# Nanobody substitutions against a DUF4325 domain-containing protein

Target, a DUF4325 domain-containing protein from Gammaproteobacteria: MINIVIAKDFSKTPFGRYTTDSPNSAERFRRDFLVPAFKSGEQDVVVDFRGIAYGIGSSFLEEAFGGLVRKEGLAKSRLKGRLVIKSDMPFYKEQIEKFIDIAEPEAS

Starting nanobody (both chains numbered sequentially): QLQLVESGGGLVQAGGSMRLSCAASGTFFVLYMGWHRQAPGKQRELVAKIVLAAPTYDDSVKGRFTISRDNTKNTVYLQMNSLKVEDTAVYYCAARRHSREEDLYWGQGTQVTVSS

This is the structural model for those sequences.
Amino acid sequence: MINIVIAKDFSKTPFGRYTTDSPNSAERFRRDFLVPAFKSGEQDVVVDFRGIAYGIGSSFLEEAFGGLVRKEGLAKSRLKGRLVIKSDMPFYKEQIEKFIDIAEPEAS
Amino acid sequence: QLQLVESGGGLVQAGGSMRLSCAASGTFFVLYMGWHRQAPGKQRELVAKIVLAAPTYDDSVKGRFTISRDNTKNTVYLQMNSLKVEDTAVYYCAARRHSREEDLYWGQGTQVTVSS
């Protein structure tokens, strides 16, 4: 089990889609945390949202998690079988699952 | 429960290069891996750390040292280039399985000596 605590390991204030928007962006979180975690083996990847100072916007969630399919080409079935969301707000889990479900691999 | 096995180290001339390796034993994924060093008469200080793919460096080594890891084998590397005499120290591998652990696991240390 790989356990990522966003507020401790990444940022208390995740913000924006791209590294040009913020150093605490979804693109950076996907690149430096999510992709390496999913590629390190077959363990479950736990992403823990508790302790974040403010809410996280849907654009961040879509870029970080939908981007695993769109940008990184990870298979939806492998993500859903391994990704575990921990939060005080069940809405984050629902949004993340939806963004993964609707995402399509991007062509160049 | 988590054991760290360092390799590398030794004597090198100033301006030279050296690569340290550290492997974590066990079946658990190790979230945090890093290198600290302790020079004679000084406190142990962070050199570089890496959380998944996110590296952090002490200012004194930026541009000269590169930390990397193989997450599939819980192995961390420190590539040290443009070595200076002031880099002489015992280098310790450090690890933590996840952010909720308060303490680091430590290796035995490996001596790095940079001669002029």

All structures and effects on binding were computed predictions, not measurements.

## Trial 1: Ala54Arg

Ala54Arg, in the binder's CDR2 loop, was predicted to destabilize binding, so the starting design remained the baseline. Alanine had rested against target Phe33, while the variant had no reliable modelled position. A long, charged side chain may have fitted poorly beside that ring.

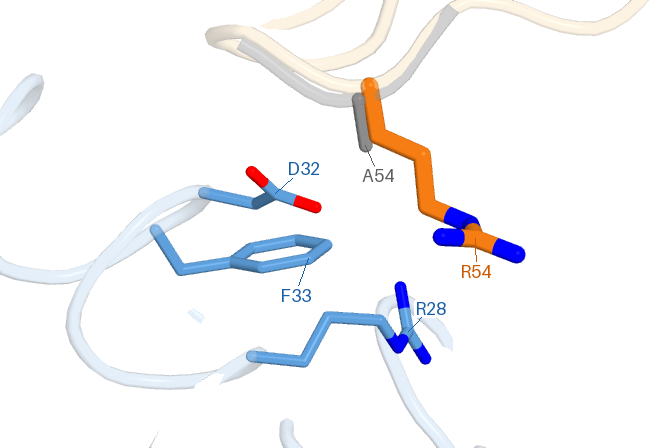
Ala54Arg near target Arg28, Asp32 and Phe33, with the old side chain gray, the new one orange and target residues blue. Each close-up shows one of several predicted models, with close polar atoms joined by dashes; the text goes by what most predictions agree on, which may be fewer bonds.

## Trial 2: Leu52His

In the modelled complex, the CDR2 variant Leu52His bound far less favorably than the baseline. Leucine had occupied a hydrophobic patch formed by target Ile4, Phe33 and Ala37. The variant's placement was uncertain, but a polar ring plausibly matched this surface badly.

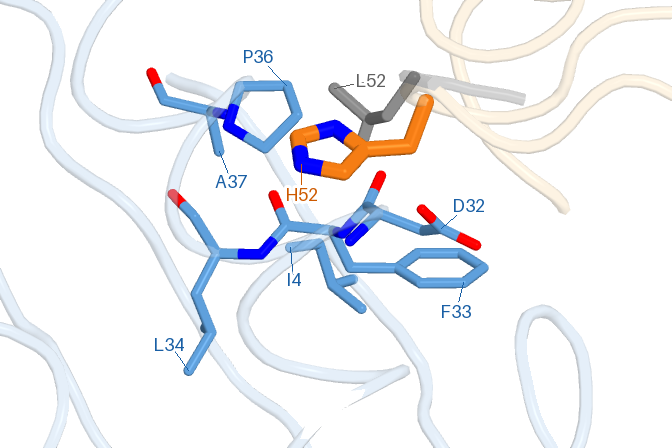
Leu52His, overlaid on the earlier design's pose, near target Ile4, Phe33, Pro36 and Ala37.

## Trial 3: Phe29Tyr

With Phe29Tyr in CDR1, the interface was predicted to bind worse. Phenylalanine had lain against target Ile2 and Ser40, and tyrosine's contacts could not be assigned. Its added hydroxyl may have been costly to accommodate in a partly nonpolar spot.

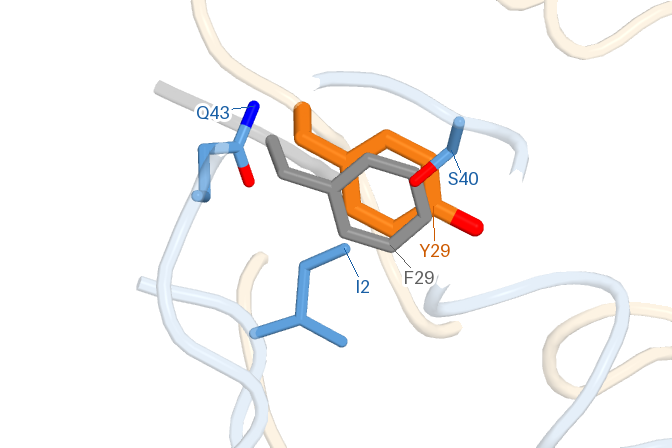
Phe29Tyr beside target Ile2, Ser40 and Gln43.

## Trial 4: Ser99Glu

Ser99Glu, in CDR3, gave much lower computed affinity than the baseline. Serine had touched target Lys8 and hydrogen-bonded to it through the binder backbone. Glutamate can pair with lysine, but no dependable arrangement emerged, perhaps because the longer side chain disrupted this close approach.

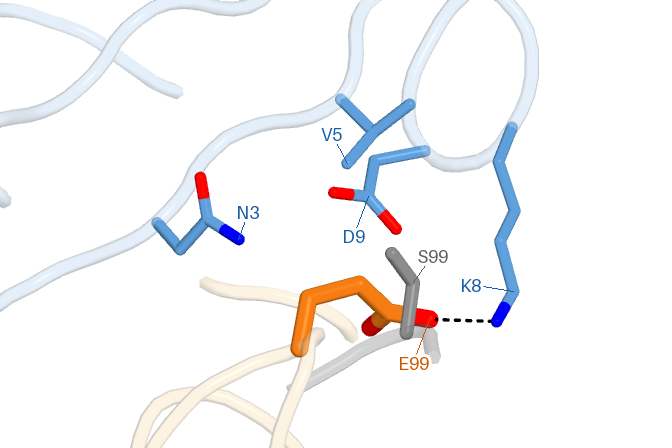
Ser99Glu with target Asn3, Val5, Lys8 and Asp9.

## Trial 5: Arg100Tyr

The CDR3 substitution Arg100Tyr was predicted to stabilize binding greatly and entered the baseline. Arginine had formed a salt bridge with target Asp48 but sat near the like charge of target Arg50. Tyrosine hydrogen-bonded to the same aspartate and packed against target Val5. Relief of repulsion and added nonpolar contact probably outweighed the lost salt bridge.

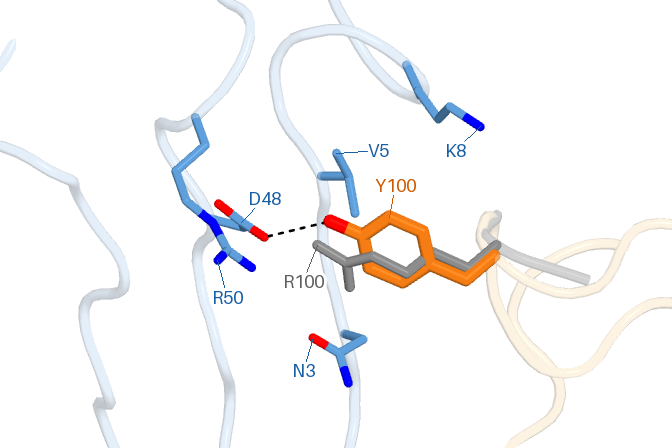
Arg100Tyr among target Val5, Asp48 and Arg50.

## Trial 6: Leu52Phe

The Leu52Phe variant was modelled as binding far less favorably than the new baseline. There, leucine had nestled among target Ile4, Phe33, Pro36 and Ala37, whereas phenylalanine could not be placed reliably. Both are hydrophobic, which suggested that size and shape also mattered.

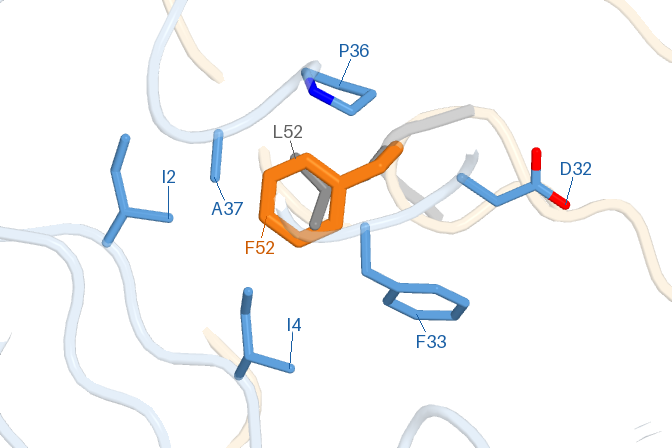
Leu52Phe with target Ile4, Phe33, Pro36 and Ala37.

## Trial 7: Ala53Val

For Ala53Val in CDR2, predicted binding was far worse. Alanine had contacted target Asp32 and Pro36, sharing a backbone-to-backbone hydrogen bond with the aspartate. The variant's geometry was unresolved, but branched valine may have held the two backbones apart.

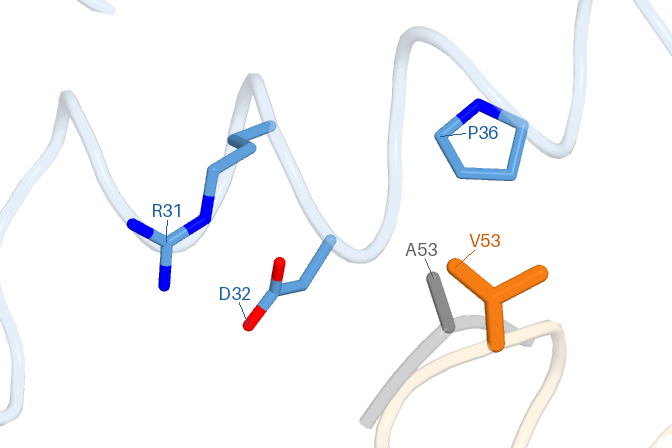
Ala53Val near target Arg31, Asp32 and Pro36.

## Trial 8: Phe29His

Phe29His left the expected affinity far below the baseline's. Phenylalanine's contacts with target Ile2 and Ser40 gave way to an uncertain arrangement. Together with the tyrosine result, this suggested that nonpolar character mattered more here than an aromatic ring.

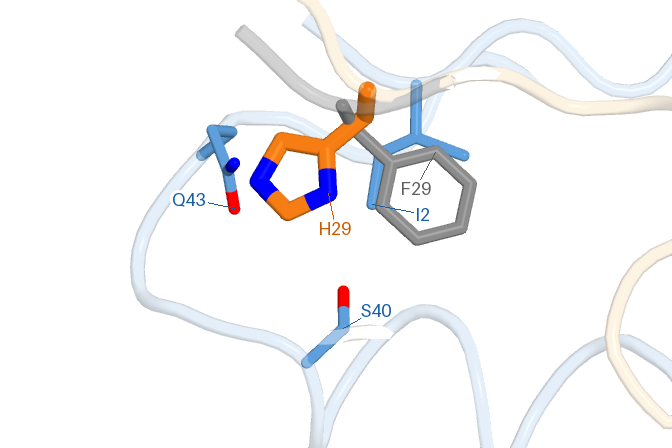
Phe29His beside target Ile2, Ser40 and Gln43.

## Trial 9: Ser99Gln

Ser99Gln was computed to be strongly destabilizing for binding. In this baseline, serine had touched target Lys8 and hydrogen-bonded to target Asp9, while glutamine yielded no trustworthy geometry. Since neutral glutamine and charged glutamate both fared badly, length seemed a likelier cause than charge alone.

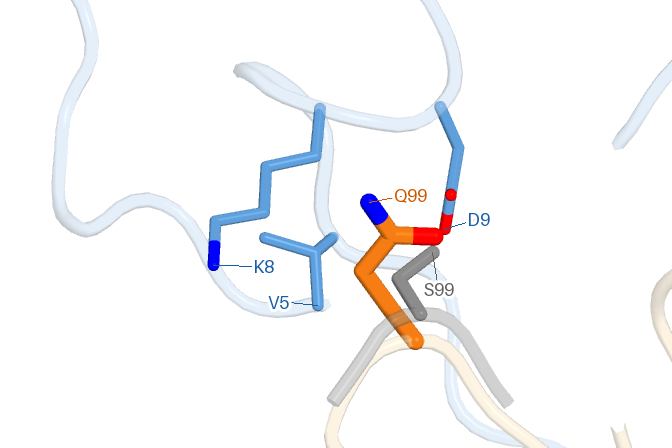
Ser99Gln with target Val5, Lys8 and Asp9.

## Trial 10: Leu52Tyr

In the computed complex, Leu52Tyr bound much less favorably than the baseline. No clear binding mode replaced leucine's fit against target Ile4, Phe33, Pro36 and Ala37. Histidine, phenylalanine and tyrosine all carry rigid, flat rings, which this patch apparently accommodated poorly.

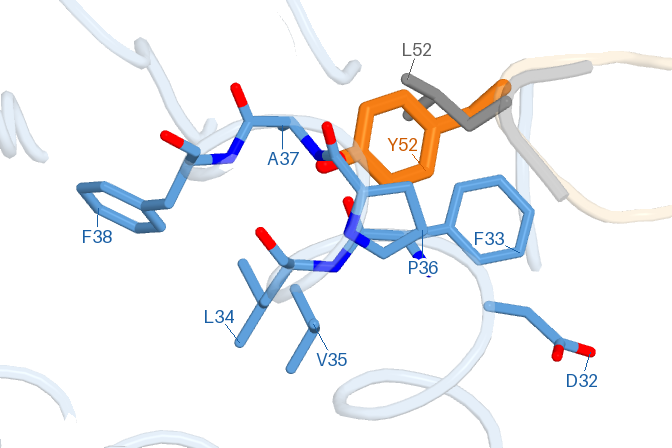
Leu52Tyr, overlaid on the earlier design's pose, near target Asp32, Phe33, Pro36 and Ala37.

## Trial 11: Ala54Val

With Ala54Val, the interface was expected to bind far worse. Alanine's methyl group had met target Phe33, but valine's position remained in doubt. Nonpolar valine and charged arginine were both unfavorable, pointing to limited room or a loop shape that needed a small residue.

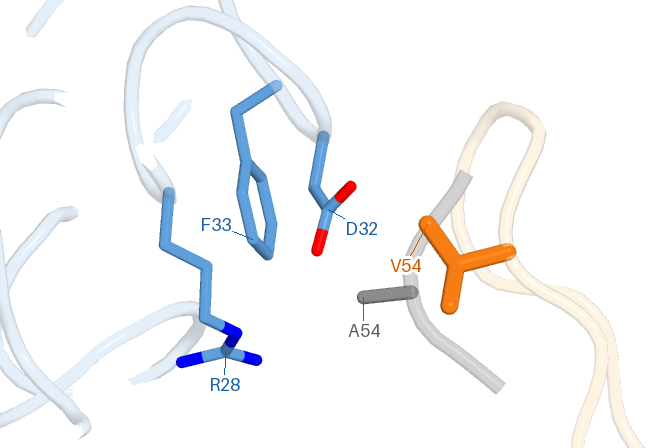
Ala54Val near target Arg28, Asp32 and Phe33.

## Trial 12: Val51Met

Val51Met, in CDR2, lowered predicted affinity relative to the baseline. Valine had leaned on target Phe33, and methionine reached target Asp9 instead. Giving up an aromatic neighbor for a charged one was probably a poor exchange for a hydrophobic side chain.

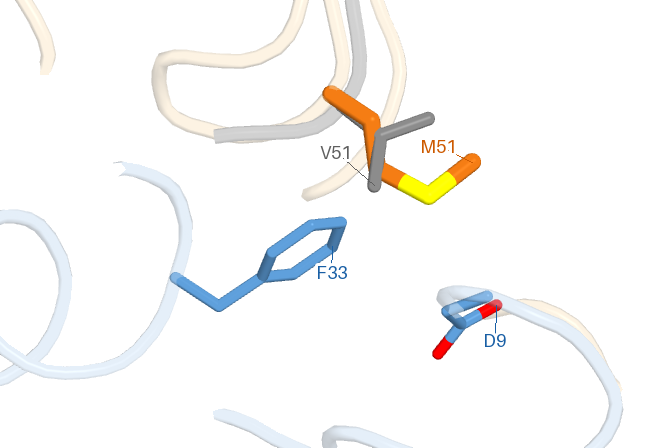
Val51Met with target Asp9 and Phe33.

## Trial 13: Val51Ile

Val51Ile was predicted to stabilize binding and joined Arg100Tyr in the baseline. Isoleucine retained valine's contact with target Phe33 and also reached target Asp9. Unlike methionine, it branches near the backbone as valine does, which may have preserved the original packing while its extra carbon extended it.

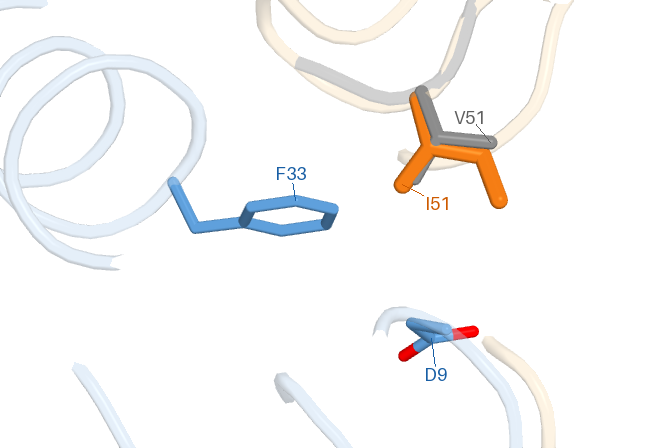
Val51Ile with target Asp9 and Phe33.

## Trial 14: His98Asp

The CDR3 variant His98Asp bound more favorably in the model and became the baseline. Histidine had only grazed target Asn3, whereas aspartate settled against it and formed a hydrogen bond. The short carboxylate side chain was probably better placed to accept a bond from the asparagine.

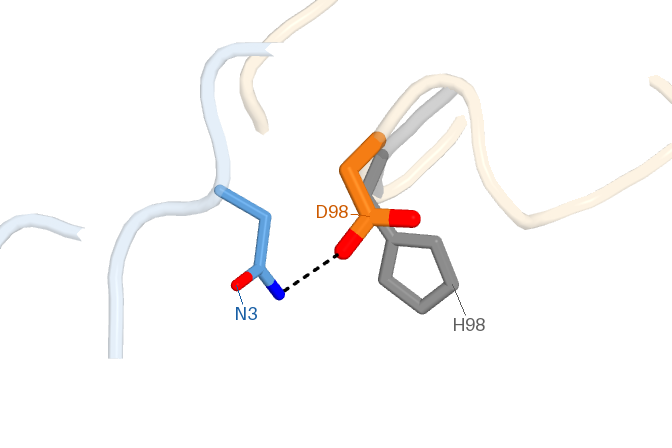
His98Asp beside target Asn3.

## Trial 15: Phe29Gln

For Phe29Gln, computed binding was worse. Glutamine lost phenylalanine's contact with target Ile2 and merely brushed target Ser40 and Gln43. Binder Leu31 picked up packing against that isoleucine, apparently too little to compensate for a polar residue at position 29.

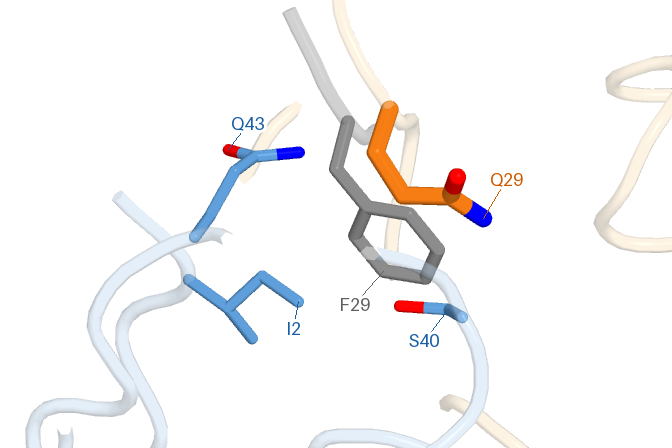
Phe29Gln near target Ile2, Ser40 and Gln43.

## Trial 16: Phe29Leu

Phe29Leu had predicted affinity similar to the baseline's and was not carried forward. Leucine kept the contact with target Ile2 but not Ser40. Meanwhile, binder Leu31 gained packing against target Ile2, and binder Ala54 against target Asp32. A nonpolar side chain without a ring thus seemed sufficient, possibly helped by these adjustments.

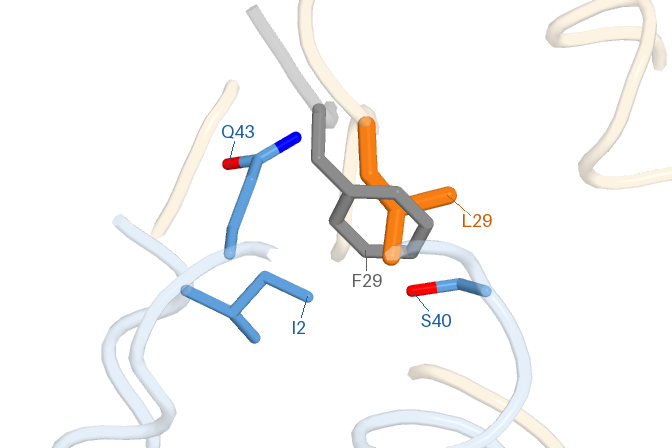
Phe29Leu near target Ile2, Ser40 and Gln43.

## Trial 17: Leu31His

The CDR1 substitution Leu31His was modelled as strongly destabilizing for binding. Leucine had only skimmed target Ile2, Asn3 and Asp9. Histidine gained a hydrogen bond to the backbone of target Asn3, but binder Leu52 lost contact with target Pro36. That disturbance, and the cost of stripping water from a polar ring, may have outweighed the new bond.

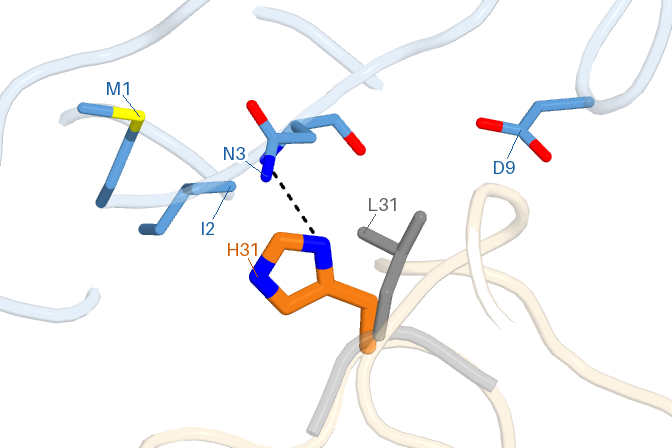
Leu31His among target Met1, Ile2, Asn3 and Asp9.

## Trial 18: Arg97Lys

In the predicted complex, the CDR3 variant Arg97Lys bound about as favorably as the baseline, and arginine was retained. Both side chains made only glancing contact with target Met1, consistent with a peripheral position where either positive residue would serve.

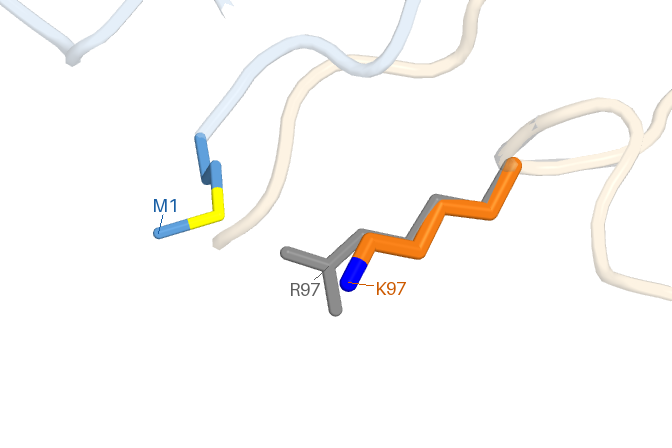
Arg97Lys beside target Met1.

## Final design

The best design carried Val51Ile, His98Asp and Arg100Tyr. It was predicted to bind far better than the starting nanobody, and its interface was modelled with confidence.

Final sequence: QLQLVESGGGLVQAGGSMRLSCAASGTFFVLYMGWHRQAPGKQRELVAKIILAAPTYDDSVKGRFTISRDNTKNTVYLQMNSLKVEDTAVYYCAARRDSYEEDLYWGQGTQVTVSS

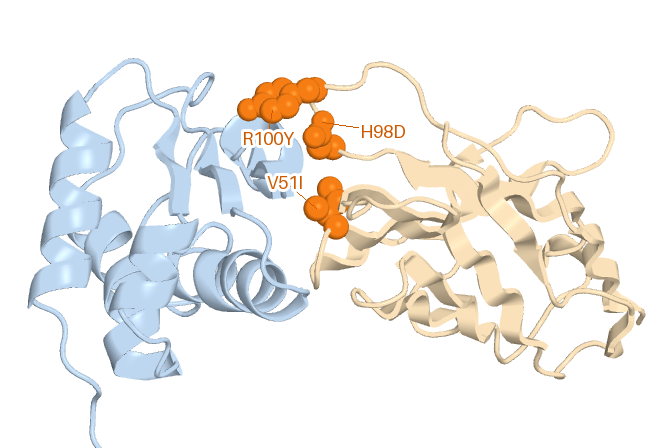
The final complex, with the target pale blue, the binder pale orange and the side chains from Val51Ile, His98Asp and Arg100Tyr as orange spheres.

## What the target wanted from a binder

In CDR2, the predictions favored closely fitted aliphatic side chains around target Phe33. Binder Ile51 spanned target Asp9 and Phe33, and binder Leu52 filled the patch of target Ile4, Phe33, Pro36 and Ala37. Small alanines suited positions 53 and 54, with the former's backbone bonded to that of target Asp32.

In CDR3, they favored hydrogen bonding combined with packing: binder Asp98 with target Asn3, compact Ser99 with target Val5, Lys8 and Asp9, and neutral Tyr100 with target Asn3, Val5 and Asp48. In CDR1, they favored phenylalanine or leucine at position 29, against target Ile2.

The predictions argued against polar replacements at binder position 29, histidine at 31, methionine at 51, rings at 52, larger side chains at 53, 54 and 99, and arginine at 100, close to the positive charge of target Arg50.